Client: The target is a cupin domain-containing protein from unclassified Acidobacteriota.

Target sequence: MPGVKDASHLYEVERRAYHAERPGFRITELQISPAQTVPWHCHSNIQDTFYIIEGQLRLFLREPKEEVLLGPGDTYSVAPKRPHLVTNACNRSTTFLVLQGIGEYDYVPLVPEAH

Starting nanobody, numbered sequentially like the target: QVQLVESGGGLVQAGGSLRLSCAASGRTSSVSSMGWFRQAQGKEREFVATIQLSYDIPYYTNSVKGRFTISRDDATNTVYLQMNSLKPEDTAIYYCAASTKPRYVVSFEPSGYAYWGQGTQVTVSS

A model of the two together, with the target as the first chain:
């Protein structure tokens, strides 16, 4: 599937804030409820680096298939082109940063599969 | 730096049980999870079960859930796989594996495991 430059309409979150946005680099803050996810996707060019502010974040990854559980202060980086699904791992809102770069941002939606 | 020794394989009739053991020695402090993979003749090595050692969280492939139980004995650095209600499709060489990935990462593929045992044969007759 072709990537899109603005994915803000492709999934729902409780709150979104942009802390930095420059060519090749952005920092986004997301807050998701226990029921909300960032669906299966990848990025063609950029690395995602997650930083957890509050709550717990669970990443499901493919190629290879892995699971990552992160709490406040933890970080994890997902390489370009690596499929991932972002979920809330606790029973309250989870707040985290996504540091994205260096490179041209896109969002490539992927077909859901069992994790 | 880490050595893994499996035991407990053998021949059993369908519906029977076996318990596999995997003893770890060497620099085991770097090991974040230990688990089991299996390889049937003519097939790729596949994930069976793993246990995350910091919190004793077990993970299983779907075909063994409810039949297999992974557990560990921290005092002896040994992980066990209790295999109940065995089926002919469970026939394989079972390999113990140890991962050195960060403790919050659990891998379900062979590439996520740095150390491997030599394998133990499990044969389930119909």
């Amino acid at each position: 599937m072709p990537g899109v430059k603005d994915a803000s309409h492709l999934y729902e979150v409780e709150r979104r804030a942009y802390h930095a946005e420059r060519p090749g680099f952005r920092i986004t803050e997301l807050q998701i409820s226990p029921a909300q996810t960032v669906p299966w996707h990848c990025h063609s060019n950029i690395q995602d680096t997650f930083y957890i502010i509050e709550g717990q974040l669970r990443l499901f990854l493919r190629e290879p298939k892995e699971e990552v559980l992160l709490g406040p202060g933890d970080t994890y980086s997902v390489a370009p082109k690596r499929p991932h699904l972002v979920t809330n791992a606790c029973n309250r809102s989870t707040t985290f940063l996504v540091l994205q770069g260096i490179g041209e941002y896109d969002y490539v939606p992927l077909v859901p599969e069992a994790h | 730096q880490v050595q893994l020794v499996e035991s407990g394989g053998g021949l059993v009739q369908a519906g029977g049980s076996l318990r596999l053991s995997c003893a770890a020695s060497g620099r085991t402090s770097s090991v974040s999870s230990m688990g089991w993979f299996r390889q049937a003749q003519g097939k790729e090595r596949e994930f069976v079960a793993t246990i995350q050692l910091s919190y004793d969280i077990p993970y299983y492939t779907n075909s063994v859930k409810g039949r297999f139980t992974i557990s560990r004995d921290d005092a002896t650095n040994t992980v066990y796989l209790q295999m109940n209600s065995l089926k002919p499709e469970d026939t394989a060489i079972y390999y113990c594996a140890a991962s050195t990935k960060p403790r919050y990462v659990v891998s379900f593929e062979p590439s996520g495991y740095a150390y491997w045992g030599q394998g133990t044969q499990v044969t389930v007759s119909s």

Consultant: All structures and binding outcomes here come from a predictive model, and none is measured in an experiment.

Client: How does the first mutant, Y104N+S107N+F108Y, fare?

Consultant: It scores far below the starting design. In the binder's CDR3, Y104 and F108 make backbone hydrogen bonds to target L69 and K65, while their side chains and S107 rest against target K65, E66, E67 and L70. The mutant has no reliable pose. Losing the ring at 104 may matter, but the changes cannot be separated.

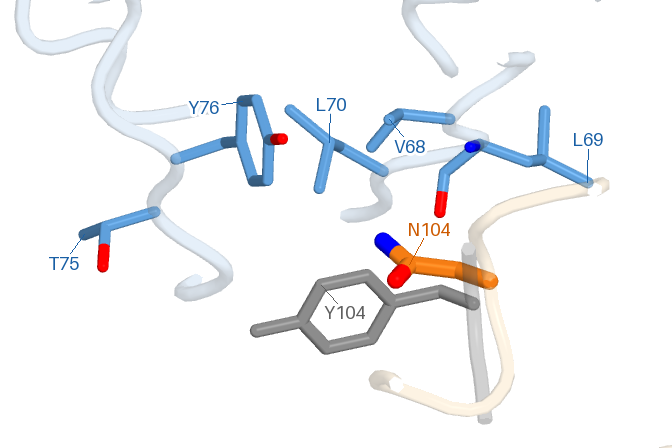
Y104N is overlaid on the earlier pose near target L69 and L70, with the old side chain gray, the new one orange and the target blue. Here and below, any dashes link polar atoms that lie close in one sampled model; the description keeps to bonds found in a majority of the models.

Client: What about V105K alone?

Consultant: Predicted binding is greatly reduced. V105, in CDR3, nestles against target E66, V68 and Y76, and with lysine the model cannot settle on a complex. Despite the nearby glutamate, this spot probably suits a compact, nonpolar side chain better than a long, charged one.

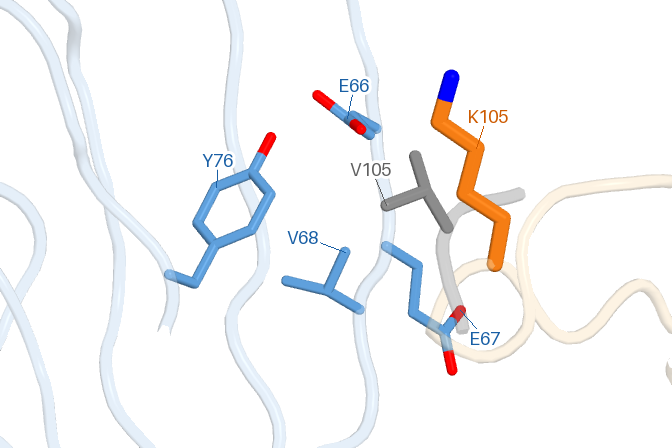
V105K is shown with target E66, V68 and Y76.

Client: And Y104W+V105R+V106K?

Consultant: This is far inferior by the score, with no dependable pose. It again puts a charge in place of V105, which may be enough to explain the result. It also enlarges the ring beside target L70 and alters CDR3 residue V106, whose backbone pairs with target E67.

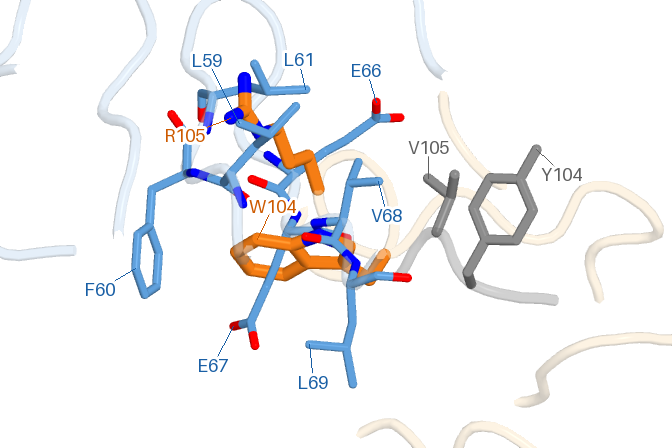
Y104W and V105R are overlaid on the earlier pose near target E66, V68 and L69.

Client: What happens with Y104W+V106Q+E109R?

Consultant: It is computed to be highly unfavorable. V105 stays, yet the placement is uncertain. The binder's E109, in CDR3, lies against the target loop at P64 and K65 and hydrogen-bonds to the K65 backbone. Arginine might be repelled by that lysine, though either other change could be responsible.

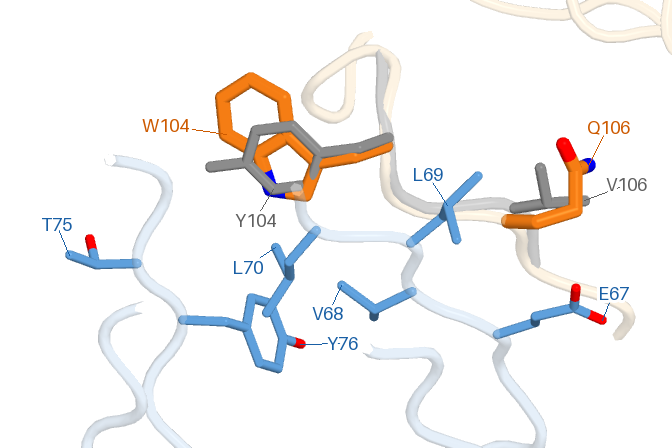
Y104W and V106Q are overlaid on the earlier pose near target E67, L69 and L70.

Client: How about Y59R+K101S+E109G?

Consultant: That is predicted to weaken binding sharply, and no clear pose emerges. Y59, in CDR2, leans on target E67, and K101, in CDR3, forms a salt bridge with target E66. Serine cannot supply that charge, and glycine at 109 may loosen the loop. The effect of Y59R itself cannot be read from this mutant.

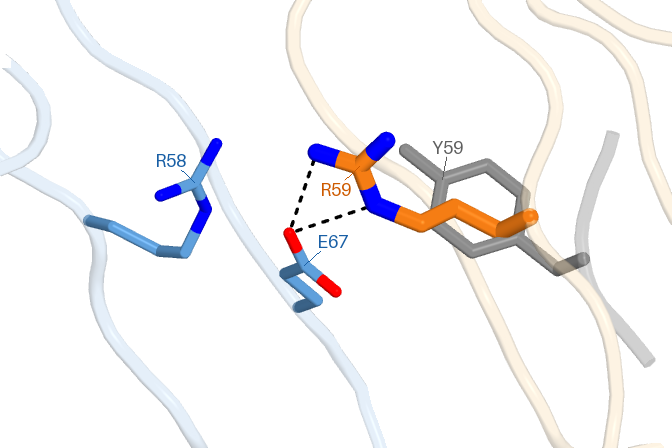
Y59R is shown with target R58 and E67.

Client: Where does Y104K+S107Y+F108M land?

Consultant: Far below the starting design, which remains the template. The rings lying on target L70 and on K65 through E67 become flexible chains, while the small serine beside target E66 becomes bulky. Lost packing and crowding are both plausible, but the pose is too uncertain to say.

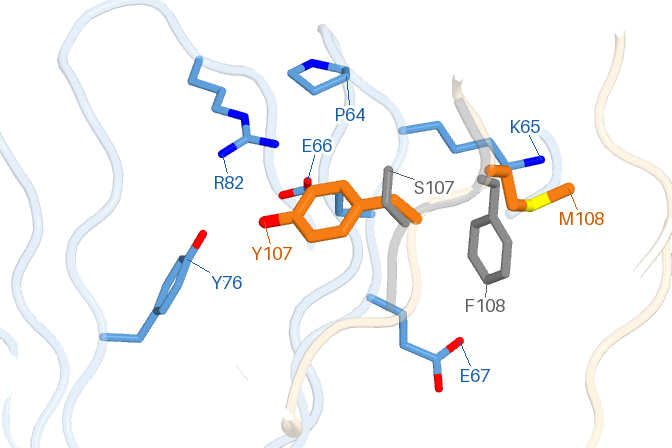
F108M and S107Y are overlaid on the earlier pose near target K65, E66 and E67.

Client: What does E109P do?

Consultant: Predicted binding is improved, and this mutant becomes the template. Proline still sits against target P64 and K65. The hydrogen bond to the K65 backbone goes, but the binder's S107 gains one to target E66. Proline restricts its own backbone, so it may hold CDR3 in a shape that fits the target.

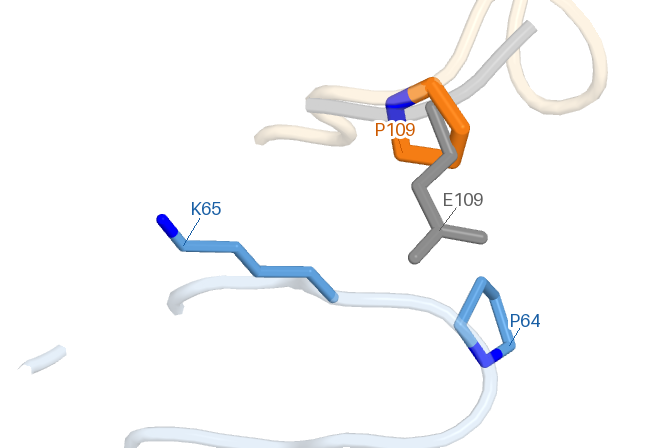
E109P is shown with target P64 and K65.

Client: And P109I on that template?

Consultant: It scores far lower, and the model no longer places the binder with confidence. Isoleucine is also nonpolar, so an oily surface facing target P64 and K65 seems insufficient. Proline's shape or rigidity is the likelier source of its advantage.

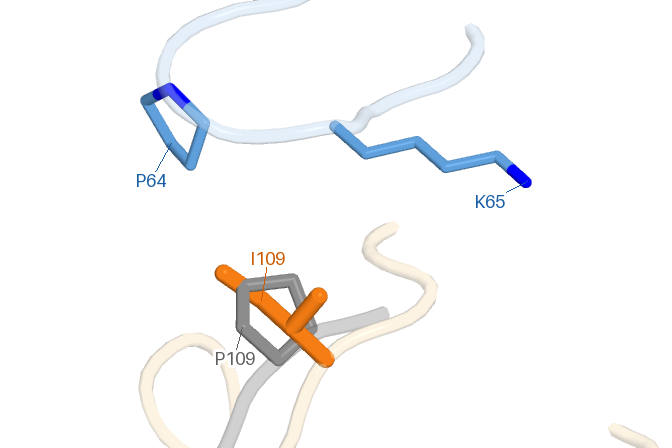
P109I is shown with target P64 and K65.

Client: What comes of Y55R+V106I+F108Y?

Consultant: Predicted binding is essentially unchanged, so the template stays. In CDR2, Y55 hydrogen-bonds to target D74, whereas arginine makes a salt bridge there and a hydrogen bond to the target's L69 backbone. I106 preserves the backbone pairing with target E67. Y108 keeps its hold on target K65 and E66, trading packing on E67 for a hydrogen bond. The added polar contacts bring no clear net gain.

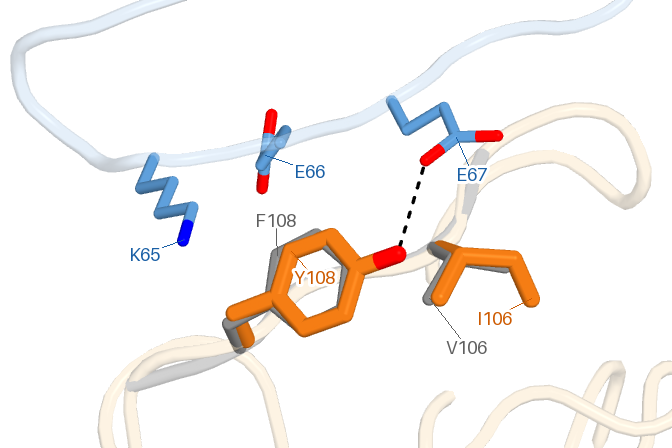
F108Y and V106I are shown with target K65, E66 and E67.

Client: How does Y59I+S107G+P109K compare?

Consultant: It is computed to be very unfavorable, with no trustworthy pose. Glycine lacks the hydroxyl that S107 offers target E66, lysine replaces proline next to the target's own K65, and the ring on target E67 disappears. Any of these could contribute.

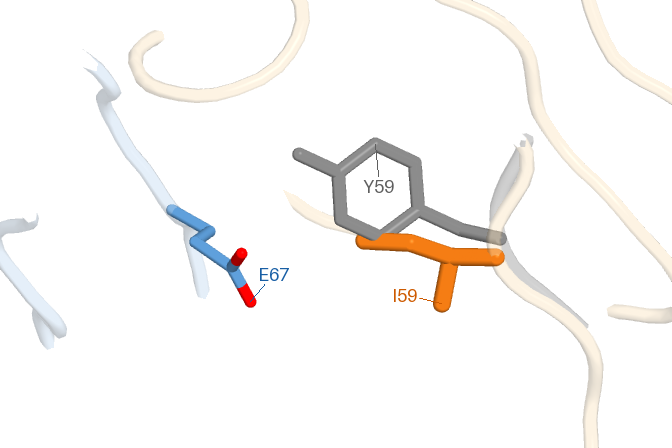
Y59I is overlaid on the earlier pose beside target E67.

Client: And Y55R+Y104H+F108Y?

Consultant: This one is superior by the score, and all three changes carry forward. R55 again forms a salt bridge with target D74 and bonds to the L69 backbone, and Y108 hydrogen-bonds to target E67. H104 stays against target D74 but loses tyrosine's packing on L70 and its backbone bond to L69. Comparison with Y55R+V106I+F108Y hints that histidine helps, although the two also differ at 106, and those lost contacts do not explain a gain.

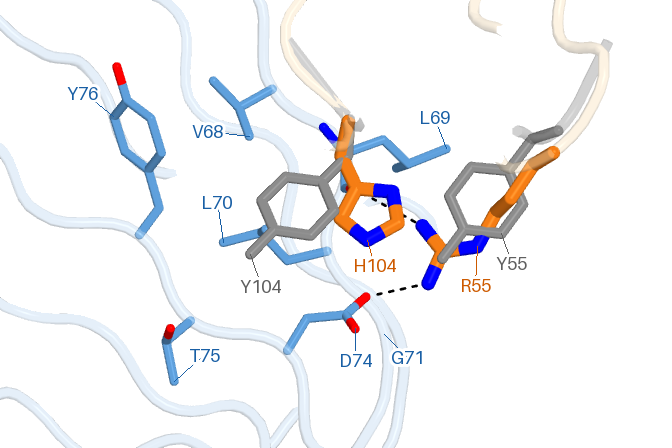
Y104H and Y55R are shown with target L69, L70 and D74.

Client: What about R55T+V105I+Y108K?

Consultant: It falls far below the new template and has no settled pose. Threonine cannot form the salt bridge with target D74, and lysine puts a positive charge where a ring lay on target K65. Isoleucine might crowd target V68 and Y76, but this mutant does not test that separately.

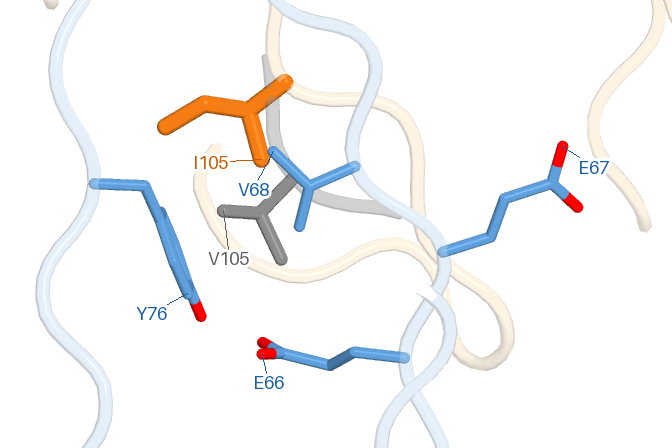
V105I is shown with target E66, V68 and Y76.

Client: How does H104I+V106K+Y108N do?

Consultant: Predicted binding is severely reduced, leaving the placement in doubt. Both rings go, one from target D74 and one from target K65 and E66. Lysine at 106 could in principle pair with target E67, but any such attraction does not rescue the combination.

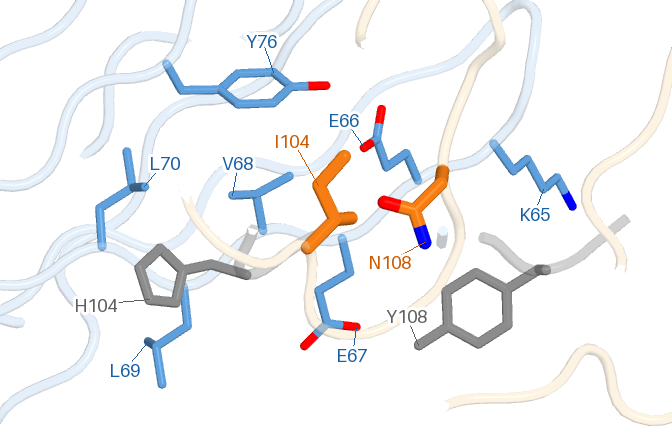
H104I and Y108N are shown with target K65, E67, L69 and L70.

Client: And R55Y+Y108F+P109W?

Consultant: The mutant is much inferior by the score and yields no convincing complex. The reversions give up the salt bridge to target D74 and the hydrogen bond to target E67, yet Y55 and F108 both served in earlier templates. That casts suspicion on the bulky tryptophan beside target P64, without isolating it.

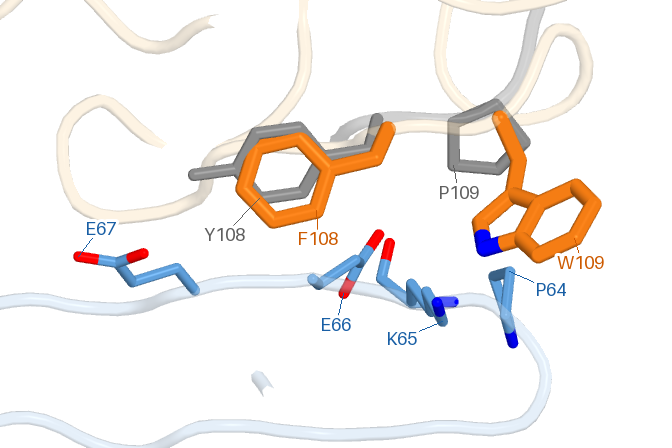
Y108F and P109W are shown with target P64, K65 and E67.

Client: What is the result for R55L+Y59W+P109L?

Consultant: It is predicted to weaken binding greatly, with no firm pose. Leucine at 55 cannot make arginine's polar contacts with target D74 and L69, and tryptophan adds bulk beside target E67. Given the P109I result, losing proline could be sufficient.

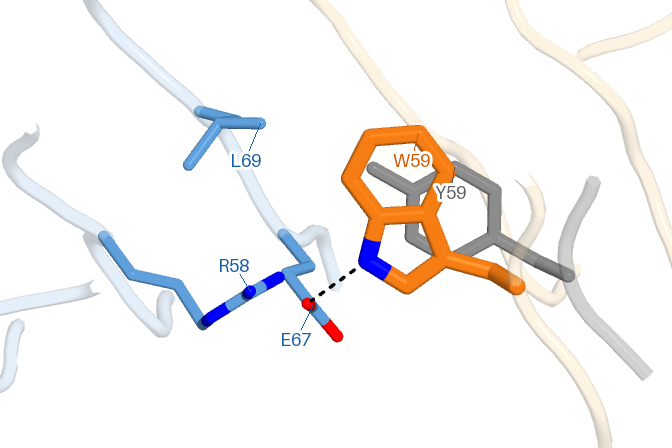
Y59W is shown with target R58, E67 and L69.

Client: How about V105F+Y108W+P109Y?

Consultant: It scores far below the template, and its pose is unreliable. Every change enlarges a CDR3 side chain. Phenylalanine may overfill the space by target V68 and Y76, tryptophan removes the hydroxyl facing target E67, and tyrosine gives up proline's constraint.

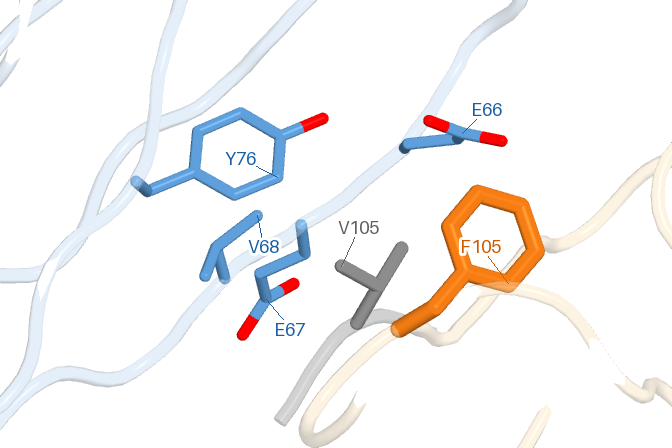
V105F is overlaid on the earlier pose near target E66, V68 and Y76.

Client: And Q52L+Y59R+V106I?

Consultant: This is computed to be favorable, and it becomes the template. R59 replaces tyrosine's packing on target E67 with a salt bridge, despite lying near the positive target R58. I106 keeps the backbone bond to E67 and now packs against it too. In CDR2, Q52 has no lasting contact, and leucine only grazes target L69.

Elsewhere, the binder's R55 gains a hydrogen bond to target Q56, its I57 settles on target L69, and H104 recovers the backbone bond to L69. No single change can take the credit, but the earlier mutant containing Y59R evidently does not rule out arginine there.

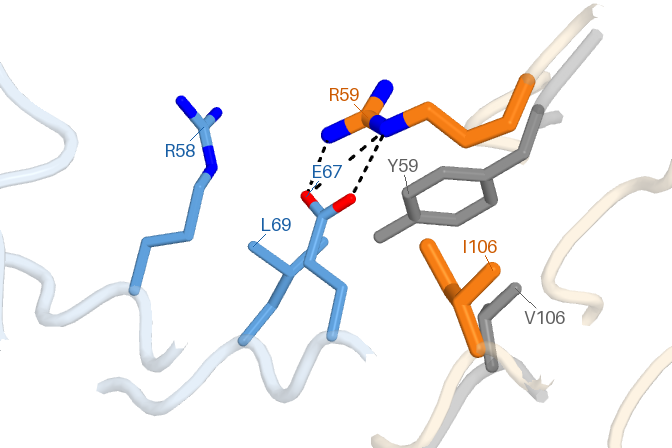
V106I and Y59R are shown with target R58, E67 and L69.

Client: Which design is best overall?

Consultant: That last mutant, which carries Q52L+Y55R+Y59R+Y104H+V106I+F108Y+E109P relative to the start. It scores far above the starting design, although its predicted interface is only moderately confident.

Final sequence: QVQLVESGGGLVQAGGSLRLSCAASGRTSSVSSMGWFRQAQGKEREFVATILLSRDIPRYTNSVKGRFTISRDDATNTVYLQMNSLKPEDTAIYYCAASTKPRHVISYPPSGYAYWGQGTQVTVSS

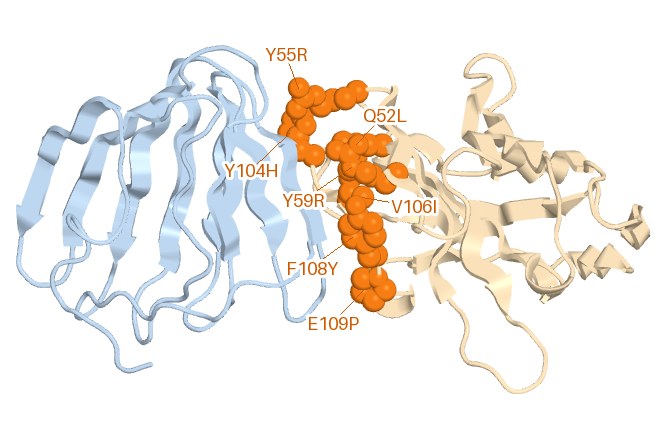
The whole final complex has the target in pale blue, the binder in pale orange and the side chains that differ from the start as orange spheres.

Client: What does this target want from a binder?

Consultant: The predictions favor a CDR3 that runs along the target from P64 to L70, with binder positions 104, 106 and 108 making backbone hydrogen bonds to target L69, E67 and K65. The clearest side-chain preferences, from single changes, are compact valine at 105, against target V68 and Y76, and proline at 109, against target P64.

With less certainty, they favor histidine at 104 near target D74, a branched nonpolar residue at 106, and tyrosine or phenylalanine at 108. Target E66 is met by the binder's K101 and small, polar S107. From CDR2, arginine at 59 pairs with target E67, arginine at 55 bonds to target Q56 and the L69 backbone, and I57 covers L69.

The predictions argue against lysine at 105 and isoleucine at 109. Combinations that strip the rings from 104 and 108, or add much bulk at 105, 107 or 109, also score poorly. Positive charge appears useful where it can reach an acidic partner without displacing close packing.